# Antibody Fv variants against a Helicobacter CheX-like protein

The target was the chemotaxis phosphatase CheX-like domain-containing protein from Helicobacter.

Target sequence: MEVIKESFFEVIKDSISVKPEESIIPLKKGYLTSIEMIGRETNVLLVFNKPFLKTMCLNFLGDENPSDDALEDMARELANLTVGHAKVIAQERKINFNISTPEFLGIRVIKDYDQGIHFRLKGSGHCSIFLRSSK

Starting Fv, numbered sequentially along each chain: VH: EVQLVESGGGLVQPGGSLRLSCAASGFTFSISYMNWVRQAPGKGLEWVGQIENKYFLYTTHYAESVKGRFTISRDDSKNSLYLQMNSLKTEDTAVYYCALQWNKPSGFDYWGQGTTVTVSS VL: DIVMTQTPLSLSVTPGQPASISCKSSQSLVDSNGYNVLNWVLQKPGQSPQRLIYEASNRASGVPDRFSGSGSGTDFTLKISRVEAEDVGVYYCMQSYDGYTFGQGTKLEIK

Co-folded model of the target and the binder:
């Protein structure tokens, strides 16, 4: 979780020049994207609300009116950047794991997870990152 | 508004070198995957190579036709992409486009206007 | 290398009529999550290329809904339900599954 949190802060800070705030309030419903940490029996689940994704689309892409497909694409790319860079950070610290490509699971409610970290942007953008055992 | 502007094209002799630039604006350059694509006169499109973003350590990929002769680099502080072309051949004559890619499966989201490279005696 | 084959290479269409372009790959373009990583690109006369379709069927921003993509695995189709004068140009399919490879292009003209 710690390398994932560090990666997420880097991606968001580098991207929008806004420091995300850590929150104690989980976002359990939203645009749900999954990446598996292969060989660790763990799924990384990222949940974004629409205002978060719109902010990213505006700042990353210059897209002021993103379509639903563009919001889904942004959710997948944020997951890819966050977990992919976390893998790189982990490798520098002698921790190795492989990752799957990201999968968009829809606008869903997450019910089961082992750990979660939660973030807010100025305005109404929220994101949560969860770890869940794949059994 | 996303803008990509290529420059540095020109006439060069076989065996020569040329450096192309692509100036980017209107988006966060540091998260992008950047590509070079070329089009020979009267021909179709051919991918030349790609450079990944800083989160993937700027890893580069090349078409076999240019591997070992062309080098892609980027400077995120200047929002710029570069193509260093060495040992140029007449078959490298083309319009060279820089192309922006937000994620690997989605193809190329935006293209520049192109810059012309002519390799001729 | 994945080879992309387009048919037809040239197409002449009466305005308002449908058009269909086929693209076949030398191997499956289905990734591990079930996505077909196939793109369609249009180059209008005298212009830079522009993306039309990605992941086989998703329209890029600003692309009219008369354009639709379909297909899976190795066989893909771009359809234009009603061709307009502004649709003239060369259409390319491109795989982004392993490297990037374009089809030969299909030139669309108005009768």
């Amino acid at each position: 979780m710690e390398v994932i949190k560090e990666s997420f802060f880097e991606v968001i800070k580098d991207s929008i020049s806004v420091k995300p705030e850590e929150s104690i309030i989980p976002l359990k419903k939203g645009y749900l994207t999954s990446i598996e940490m292969i060989g660790r029996e763990t799924n990384v689940l990222l949940v974004f609300n629409k205002p978060f994704l719109k902010t990213m689309c505006l700042n990353f892409l210059g897209d002021e009116n993103p379509s639903d497909d563009a919001l889904e694409d942004m959710a997948r790319e944020l997951a890819n950047l966050t977990v992919g860079h976390a893998k790189v950070i982990a490798q520098e610290r002698k921790i190795n794991f492989n990752i799957s490509t990201p999968e968009f699971l829809g606008i869903r409610v997450i019910k089961d997870y082992d750990q979660g970290i939660h973030f807010r942007l100025k305005g109404s953008g929220h994101c949560s990152i969860f770890l869940r055992s794949s059994k | 508004e996303v803008q990509l502007v290529e420059s540095g094209g020109g006439l060069v002799q076989p065996g020569g070198s040329l450096r192309l630039s692509c100036a980017a604006s209107g988006f966060t350059f540091s998260i992008s995957y950047m590509n070079w694509v070329r089009q020979a006169p009267g021909k179709g499109l051919e991918w030349v190579g790609q450079i990944e973003n800083k989160y993937f350590l700027y890893t580069t990929h090349y078409a076999e036709s240019v591997k070992g002769r062309f080098t892609i680099s980027r400077d995120d502080s200047k929002n710029s992409l570069y193509l260093q072309m060495n040992s140029l051949k007449t078959e490298d004559t083309a319009v060279y486009y820089c192309a922006l890619q937000w994620n690997k499966p989605s193809g190329f989201d935006y293209w520049g206007q192109g810059t012309t490279v002519t390799v001729s005696s | 290398d994945i080879v992309m084959t387009q048919t037809p290479l040239s197409l002449s269409v009466t305005p308002g009529q449908p058009a269909s372009i086929s693209c076949k790959s030398s191997q499956s373009l289905v990734d591990s999550n079930g996505y077909n990583v196939l793109n369609w690109v249009l180059q209008k006369p005298g212009q830079s290329p522009q993306r039309l379709i990605y992941e086989a069927s998703n329209r890029a921003s600003g692309v009219p809904d008369r354009f639709s993509g379909s297909g899976s695995g190795t066989d893909f189709t771009l359809k234009i339900s009603r061709v307009e004068a502004e649709d003239v140009g060369v259409y390319y399919c491109m795989q982004s599954y392993d490297g990037y490879t374009f089809g030969q292009g299909t030139k669309l003209e108005i009768k």

All structures and binding changes here were computed, not measured.

## Heavy CDR2 and the surrounding loops

In round 1, heavy L57N weakened predicted binding relative to the parent, the best design so far. Heavy Leu57 had rested against target Val88, whereas the asparagine variant could not be placed reliably. A polar amide was probably a poor partner for valine's methyl groups, and the leucine stayed.

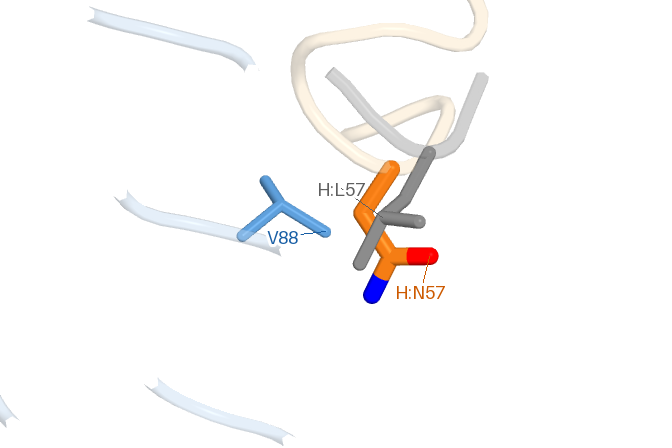
Heavy L57N beside target Val88, with the old side chain gray, the new one orange and the target blue. These views use one predicted model apiece and draw its polar contacts as dashes; the text follows the consensus of the predictions, so the two can differ.

Once heavy W102F was made in round 2, the binder was predicted to grip more tightly. In CDR3, heavy Trp102 had lain against target Phe60 and Leu61, while phenylalanine kept only Leu61. The contacts alone did not explain the gain, though a smaller hydrophobic group may have fitted more comfortably. This variant became the parent.

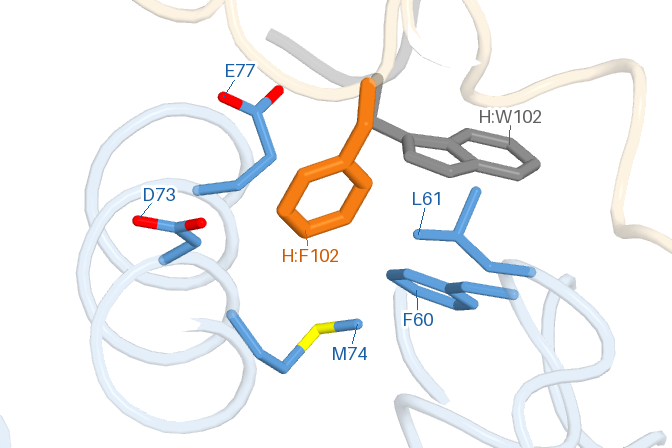
Heavy W102F with target Phe60, Leu61, Asp73, Met74 and Glu77.

Round 3, heavy F56Q + heavy F102K + light Y35D, pushed modelled binding sharply downward. Heavy Phe56 had covered target Asn80 and Gly84, and heavy Phe102 had met target Leu61. Light Tyr35 had leaned on target Arg76 and hydrogen-bonded to the backbone of target Phe104. The variant had no dependable pose and was dropped. Trading aromatic surface for polar and charged groups plausibly undid that packing, but no single edit could be blamed.

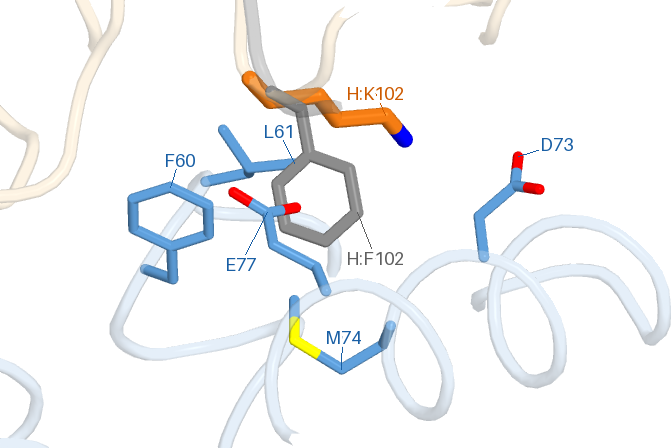
Heavy F102K with target Phe60, Leu61, Asp73, Met74 and Glu77.

Heavy L57D, in round 4, was predicted to strongly disfavor complex formation. As with asparagine, no convincing arrangement replaced the leucine's contact with target Val88. Aspartate's larger penalty was consistent with the added cost of stripping water from a charge beside a hydrophobic residue. The parent stood.

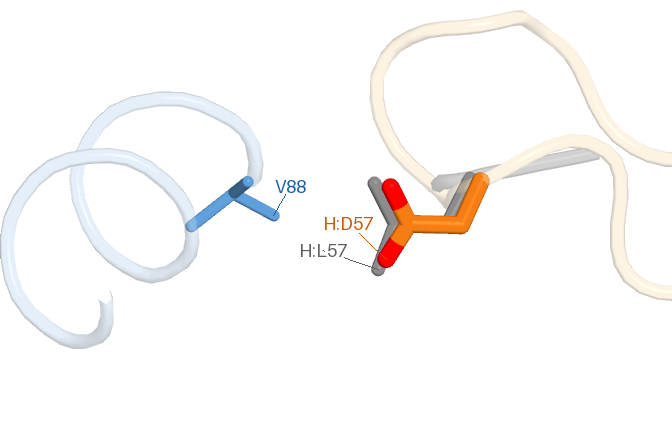
Heavy L57D laid onto the parent's pose, beside target Val88.

## Light CDR1 and heavy CDR2

For light N33F in round 5, the prediction was much weaker binding. Light Asn33 had hydrogen-bonded to the side chain of target Thr101 and the backbone of Thr101 and Pro102, while touching Glu103. A phenyl ring could offer no such bonds and may have crowded this target loop. The variant's position was uncertain, and it was set aside.

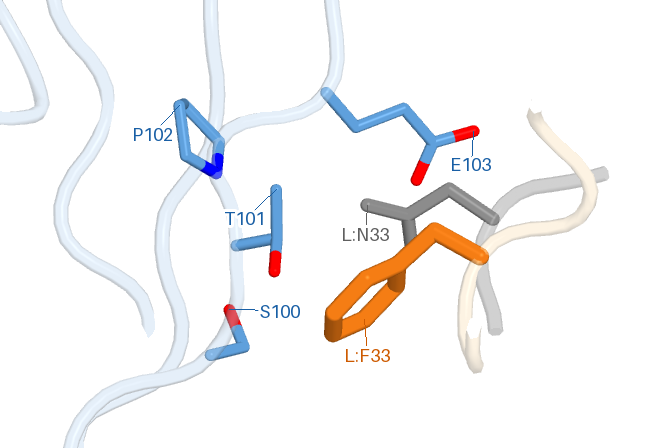
Light N33F with target Ser100, Thr101, Pro102 and Glu103.

With heavy Y55S in round 6, the expected grip became far looser. Heavy Tyr55 had lain across target Val11, Asp14 and His85 and hydrogen-bonded to Asp14; the serine variant gave no trustworthy complex. Serine retained a hydroxyl but presumably lacked the reach and surface to span these helical residues. Tyrosine stayed.

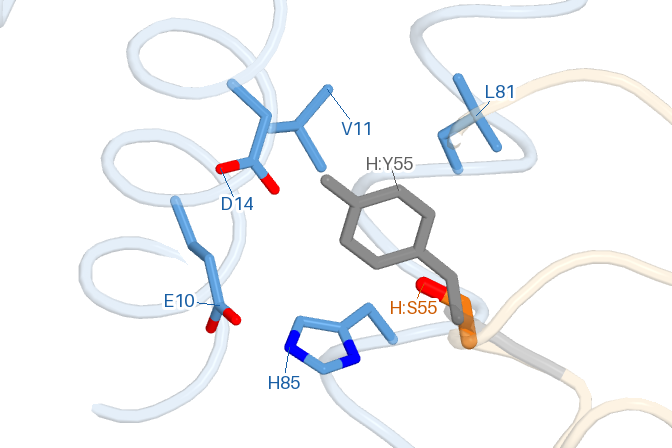
Heavy Y55S laid onto the parent's pose, with target Glu10, Val11, Asp14, Leu81 and His85.

## Around target Phe60 and the Arg76 helix

Round 7, heavy I31L + heavy N103Y + light N58K, moved predicted binding upward. In heavy CDR1, Leu31 kept isoleucine's contact with target Phe60 and exchanged target Leu81 for Ser15. Heavy Asn103 had only grazed target Asp73 and Glu77, whereas tyrosine packed against Arg76 and Glu77 and hydrogen-bonded to Arg76. Heavy Phe102 also picked up target Phe60.

In light CDR2, Asn58 had scarcely reached target Asp69. Lysine lay against it and formed salt bridges to target Glu72 and Asp73, a reasonable match for this acidic stretch despite target Arg76 nearby. All three edits went forward, their individual shares unresolved.

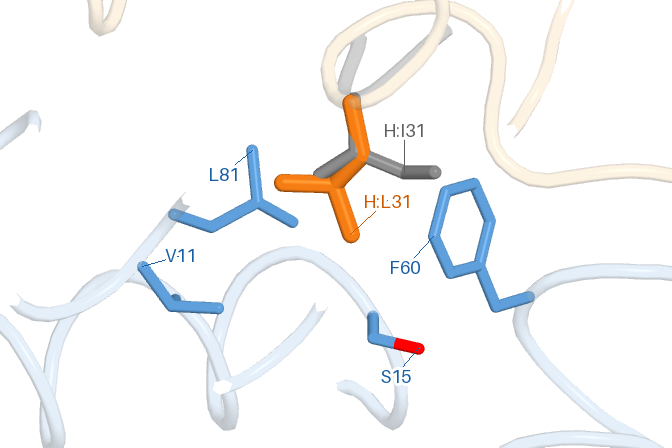
Heavy I31L with target Val11, Ser15, Phe60 and Leu81.

In round 8, light E55Q disfavored the modelled complex. Light Glu55, in CDR2, had formed a salt bridge with target Arg76 while sitting near the like charge of target Asp73. Glutamine removed that repulsion but offered Arg76 only a hydrogen bond, and light Ser32 gained one to target Thr101. The salt bridge apparently outweighed these compensations, and glutamate remained.

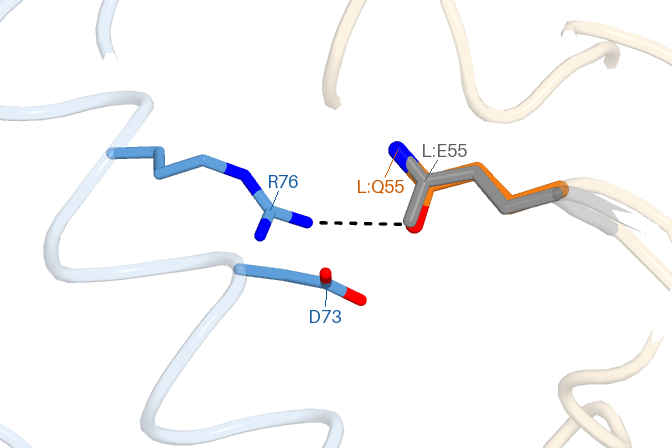
Light E55Q with target Asp73 and Arg76.

The computed call for heavy L31F in round 9 was essentially unchanged binding. The ring kept leucine's contacts with target Ser15 and Phe60 and added Val11, Asp14 and Leu81. Touching more of the target brought no evident benefit, so the parent was retained.

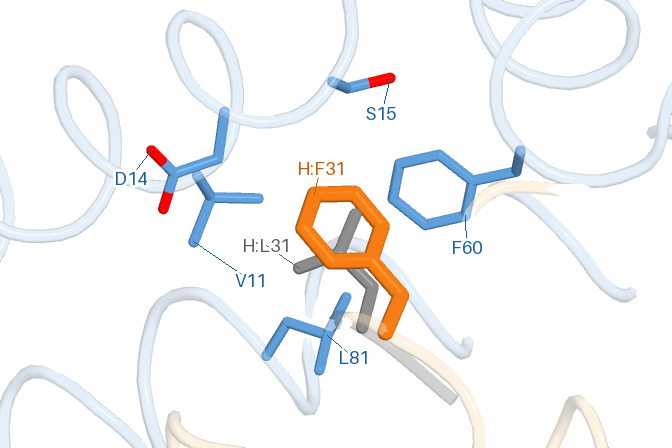
Heavy L31F with target Val11, Asp14, Ser15, Phe60 and Leu81.

Once heavy P105F was made in round 10, the predicted grip tightened. Heavy Pro105, in CDR3, had made no persistent target contact. Phenylalanine lay across target Asp73, Arg76 and Glu77, and the backbone of heavy Lys104 gained a hydrogen bond to Glu77. The ring probably used the aliphatic stems of these charged residues as a packing surface, although removing proline may also have relaxed the loop. The edit was carried forward.

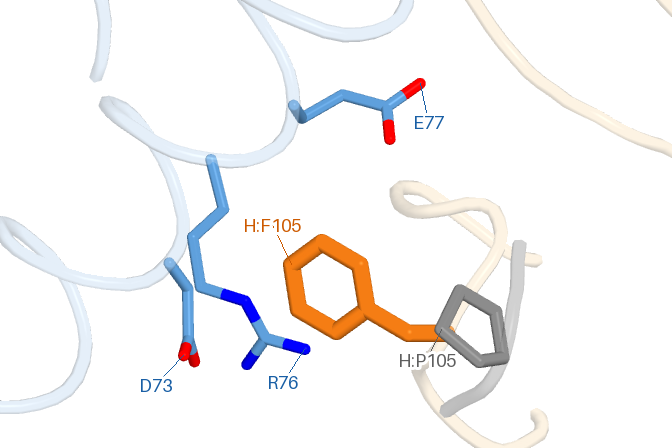
Heavy P105F with target Asp73, Arg76 and Glu77.

Round 11, heavy T28K + heavy Y103N, pushed computed binding upward. In CDR1, heavy Lys28 preserved threonine's packing and backbone-to-backbone hydrogen bond with target Phe60, but lost its bond to the backbone of target Asn59. Heavy Tyr103 had by then been touching target Leu61, Asp73, Met74 and Glu77; asparagine kept only Glu77. Heavy Tyr33 gained packing against that glutamate, while heavy Lys104 lost its bond to it. These changes, mostly losses, did not explain the improvement. The pair entered the parent together.

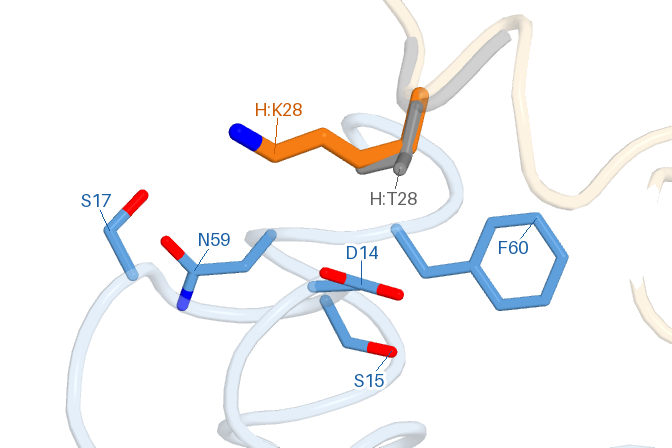
Heavy T28K with target Asp14, Ser15, Ser17, Asn59 and Phe60.

## The heavy loops across the target helices

In round 12, heavy Y33R + heavy Y55F + heavy F105P was predicted to disfavor complex formation. Heavy Tyr33, in CDR1, had hydrogen-bonded to target Glu77 and Asn80, whereas arginine merely brushed Asn80. Heavy Phe55 kept tyrosine's packing and added target Glu10 and a backbone hydrogen bond to target His85, but lost the bond to target Asp14. Heavy Phe105 had covered target Arg76, Glu77 and Pro102; proline hardly reached Arg76. New packing by heavy Phe102 against target Asp73, Met74 and Glu77 evidently fell short of compensating, and the set was dropped.

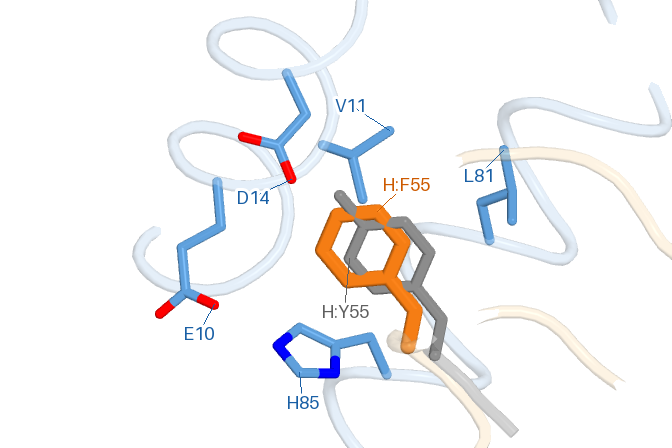
Heavy Y55F with target Glu10, Val11, Asp14, Leu81 and His85.

For heavy L31T in round 13, predicted binding was about level with the parent. Threonine held target Phe60 but let go of Ser15. Meanwhile, heavy Lys28 gained a hydrogen bond to the backbone of target Asp14, and the backbone of heavy Tyr55 gained one to target His85. With leucine, phenylalanine and threonine faring alike, the position seemed tolerant. Leucine stayed.

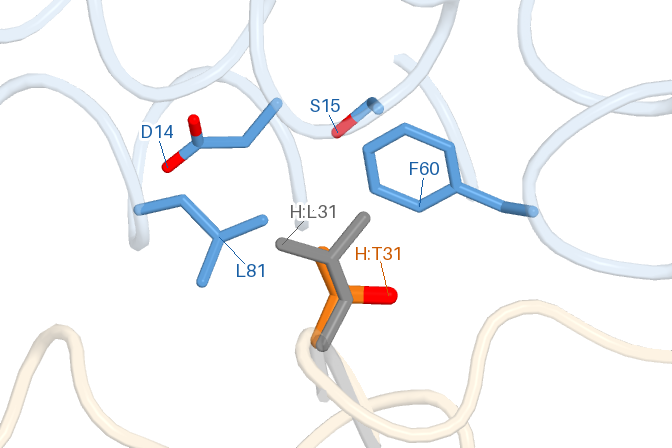
Heavy L31T with target Asp14, Ser15, Phe60 and Leu81.

With heavy Y55F + heavy F105P in round 14, the binder was expected to hold more loosely than the parent. Heavy Phe55 made the same contacts as in round 12, again without hydrogen-bonding to target Asp14, and heavy Pro105 kept none of the ring's packing. Heavy Asn103 lost target Glu77 and light Tyr35 lost target Glu103, although heavy Phe56 reached target Leu81 and light Asn33 bonded to the backbone of target Pro102. The pair, which was not kept, thus sufficed for a loss without heavy Y33R. Round 10 pointed to the proline as a contributor, while the value of the tyrosine hydroxyl remained unresolved.

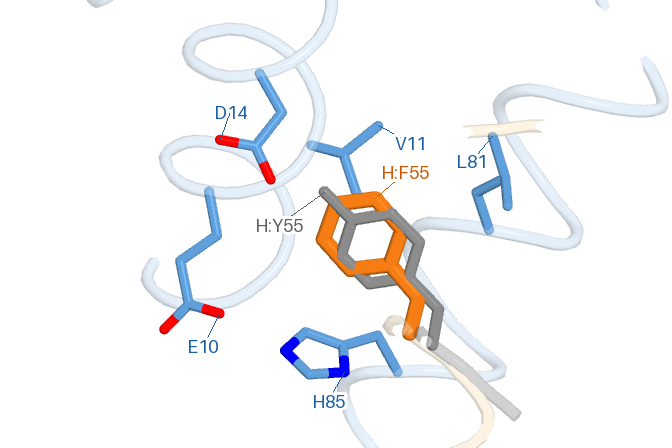
Heavy Y55F among target Glu10, Val11, Asp14, Leu81 and His85.

## Target Asp14 and the Phe60 patch

Heavy K54D, in round 15, basically left modelled binding where it was. Heavy Lys54, in CDR2, had formed a salt bridge with target Asp14, and aspartate found no lasting partner. Heavy Tyr55 lost its packing against Asp14 but gained a hydrogen bond to the backbone of target Glu10, while heavy Phe105 lost target Pro102. Unlike the bridge in round 8, this one appeared dispensable, perhaps because water competed well for both charges. The parent was kept.

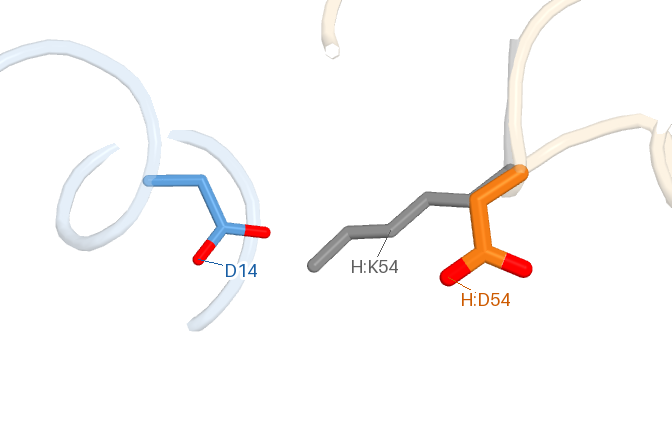
Heavy K54D beside target Asp14.

In round 16, heavy F102M was predicted to leave complex formation largely unaffected. Methionine met target Phe60 and Leu61 just as phenylalanine had. Taken with tryptophan's poorer showing, this suggested that moderate hydrophobic bulk mattered more than aromaticity. Phenylalanine remained.

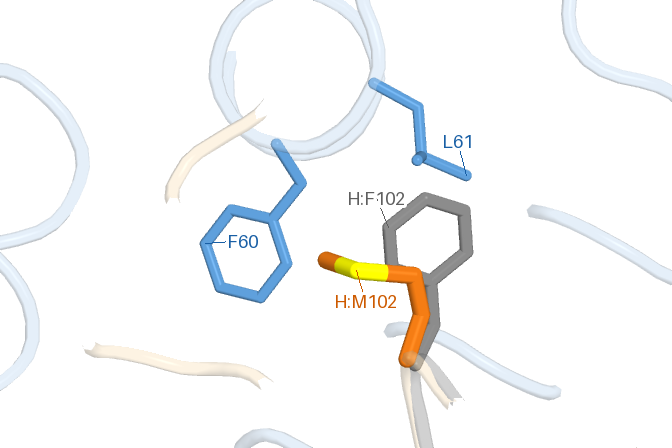
Heavy F102M with target Phe60 and Leu61.

The computed call for heavy K28H in round 17 was roughly unchanged binding. Histidine kept the packing and backbone pairing with target Phe60, adding contact with target Ser15 and a hydrogen bond to the backbone of target Asp14. Threonine, lysine and histidine all supported that backbone pairing, which may have mattered more than their side-chain bonds. Lysine stayed.

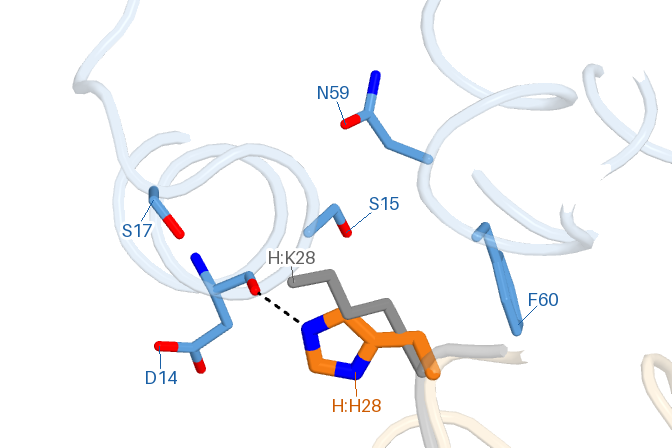
Heavy K28H with target Asp14, Ser15, Ser17, Asn59 and Phe60.

## The whole interface

The best design overall came from round 11 and differed from the start by heavy T28K + heavy I31L + heavy W102F + heavy P105F + light N58K. It ranked far above the start in predicted binding, with a confidently modelled interface.

Its sequence: VH: EVQLVESGGGLVQPGGSLRLSCAASGFKFSLSYMNWVRQAPGKGLEWVGQIENKYFLYTTHYAESVKGRFTISRDDSKNSLYLQMNSLKTEDTAVYYCALQFNKFSGFDYWGQGTTVTVSS VL: DIVMTQTPLSLSVTPGQPASISCKSSQSLVDSNGYNVLNWVLQKPGQSPQRLIYEASKRASGVPDRFSGSGSGTDFTLKISRVEAEDVGVYYCMQSYDGYTFGQGTKLEIK

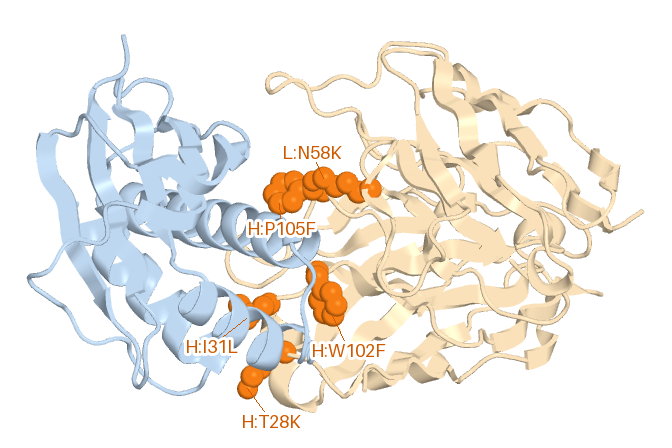
The final complex, with the target pale blue, the binder pale orange and side chains that differ from the start as orange spheres.

The predictions favored hydrophobic and aromatic packing from the heavy chain. The clearest cases were Leu57 against target Val88, Tyr55 across target Val11, Asp14 and His85, phenylalanine or methionine at 102 against target Phe60 and Leu61, and Phe105 over target Arg76 and Glu77. From the light chain they favored polar partners: Asn33 hydrogen-bonding to the target Thr101 loop, and acidic Glu55 paired with target Arg76.

Heavy Tyr33, heavy Phe56, light Tyr35 and light Lys58 also belonged to the favored interface, but were only ever changed alongside other edits. Heavy positions 28, 31 and 54 offered some latitude. The predictions argued against asparagine or aspartate at heavy 57, serine at heavy 55, tryptophan at heavy 102, proline at heavy 105, a bulky nonpolar ring at light 33, and neutralizing light Glu55.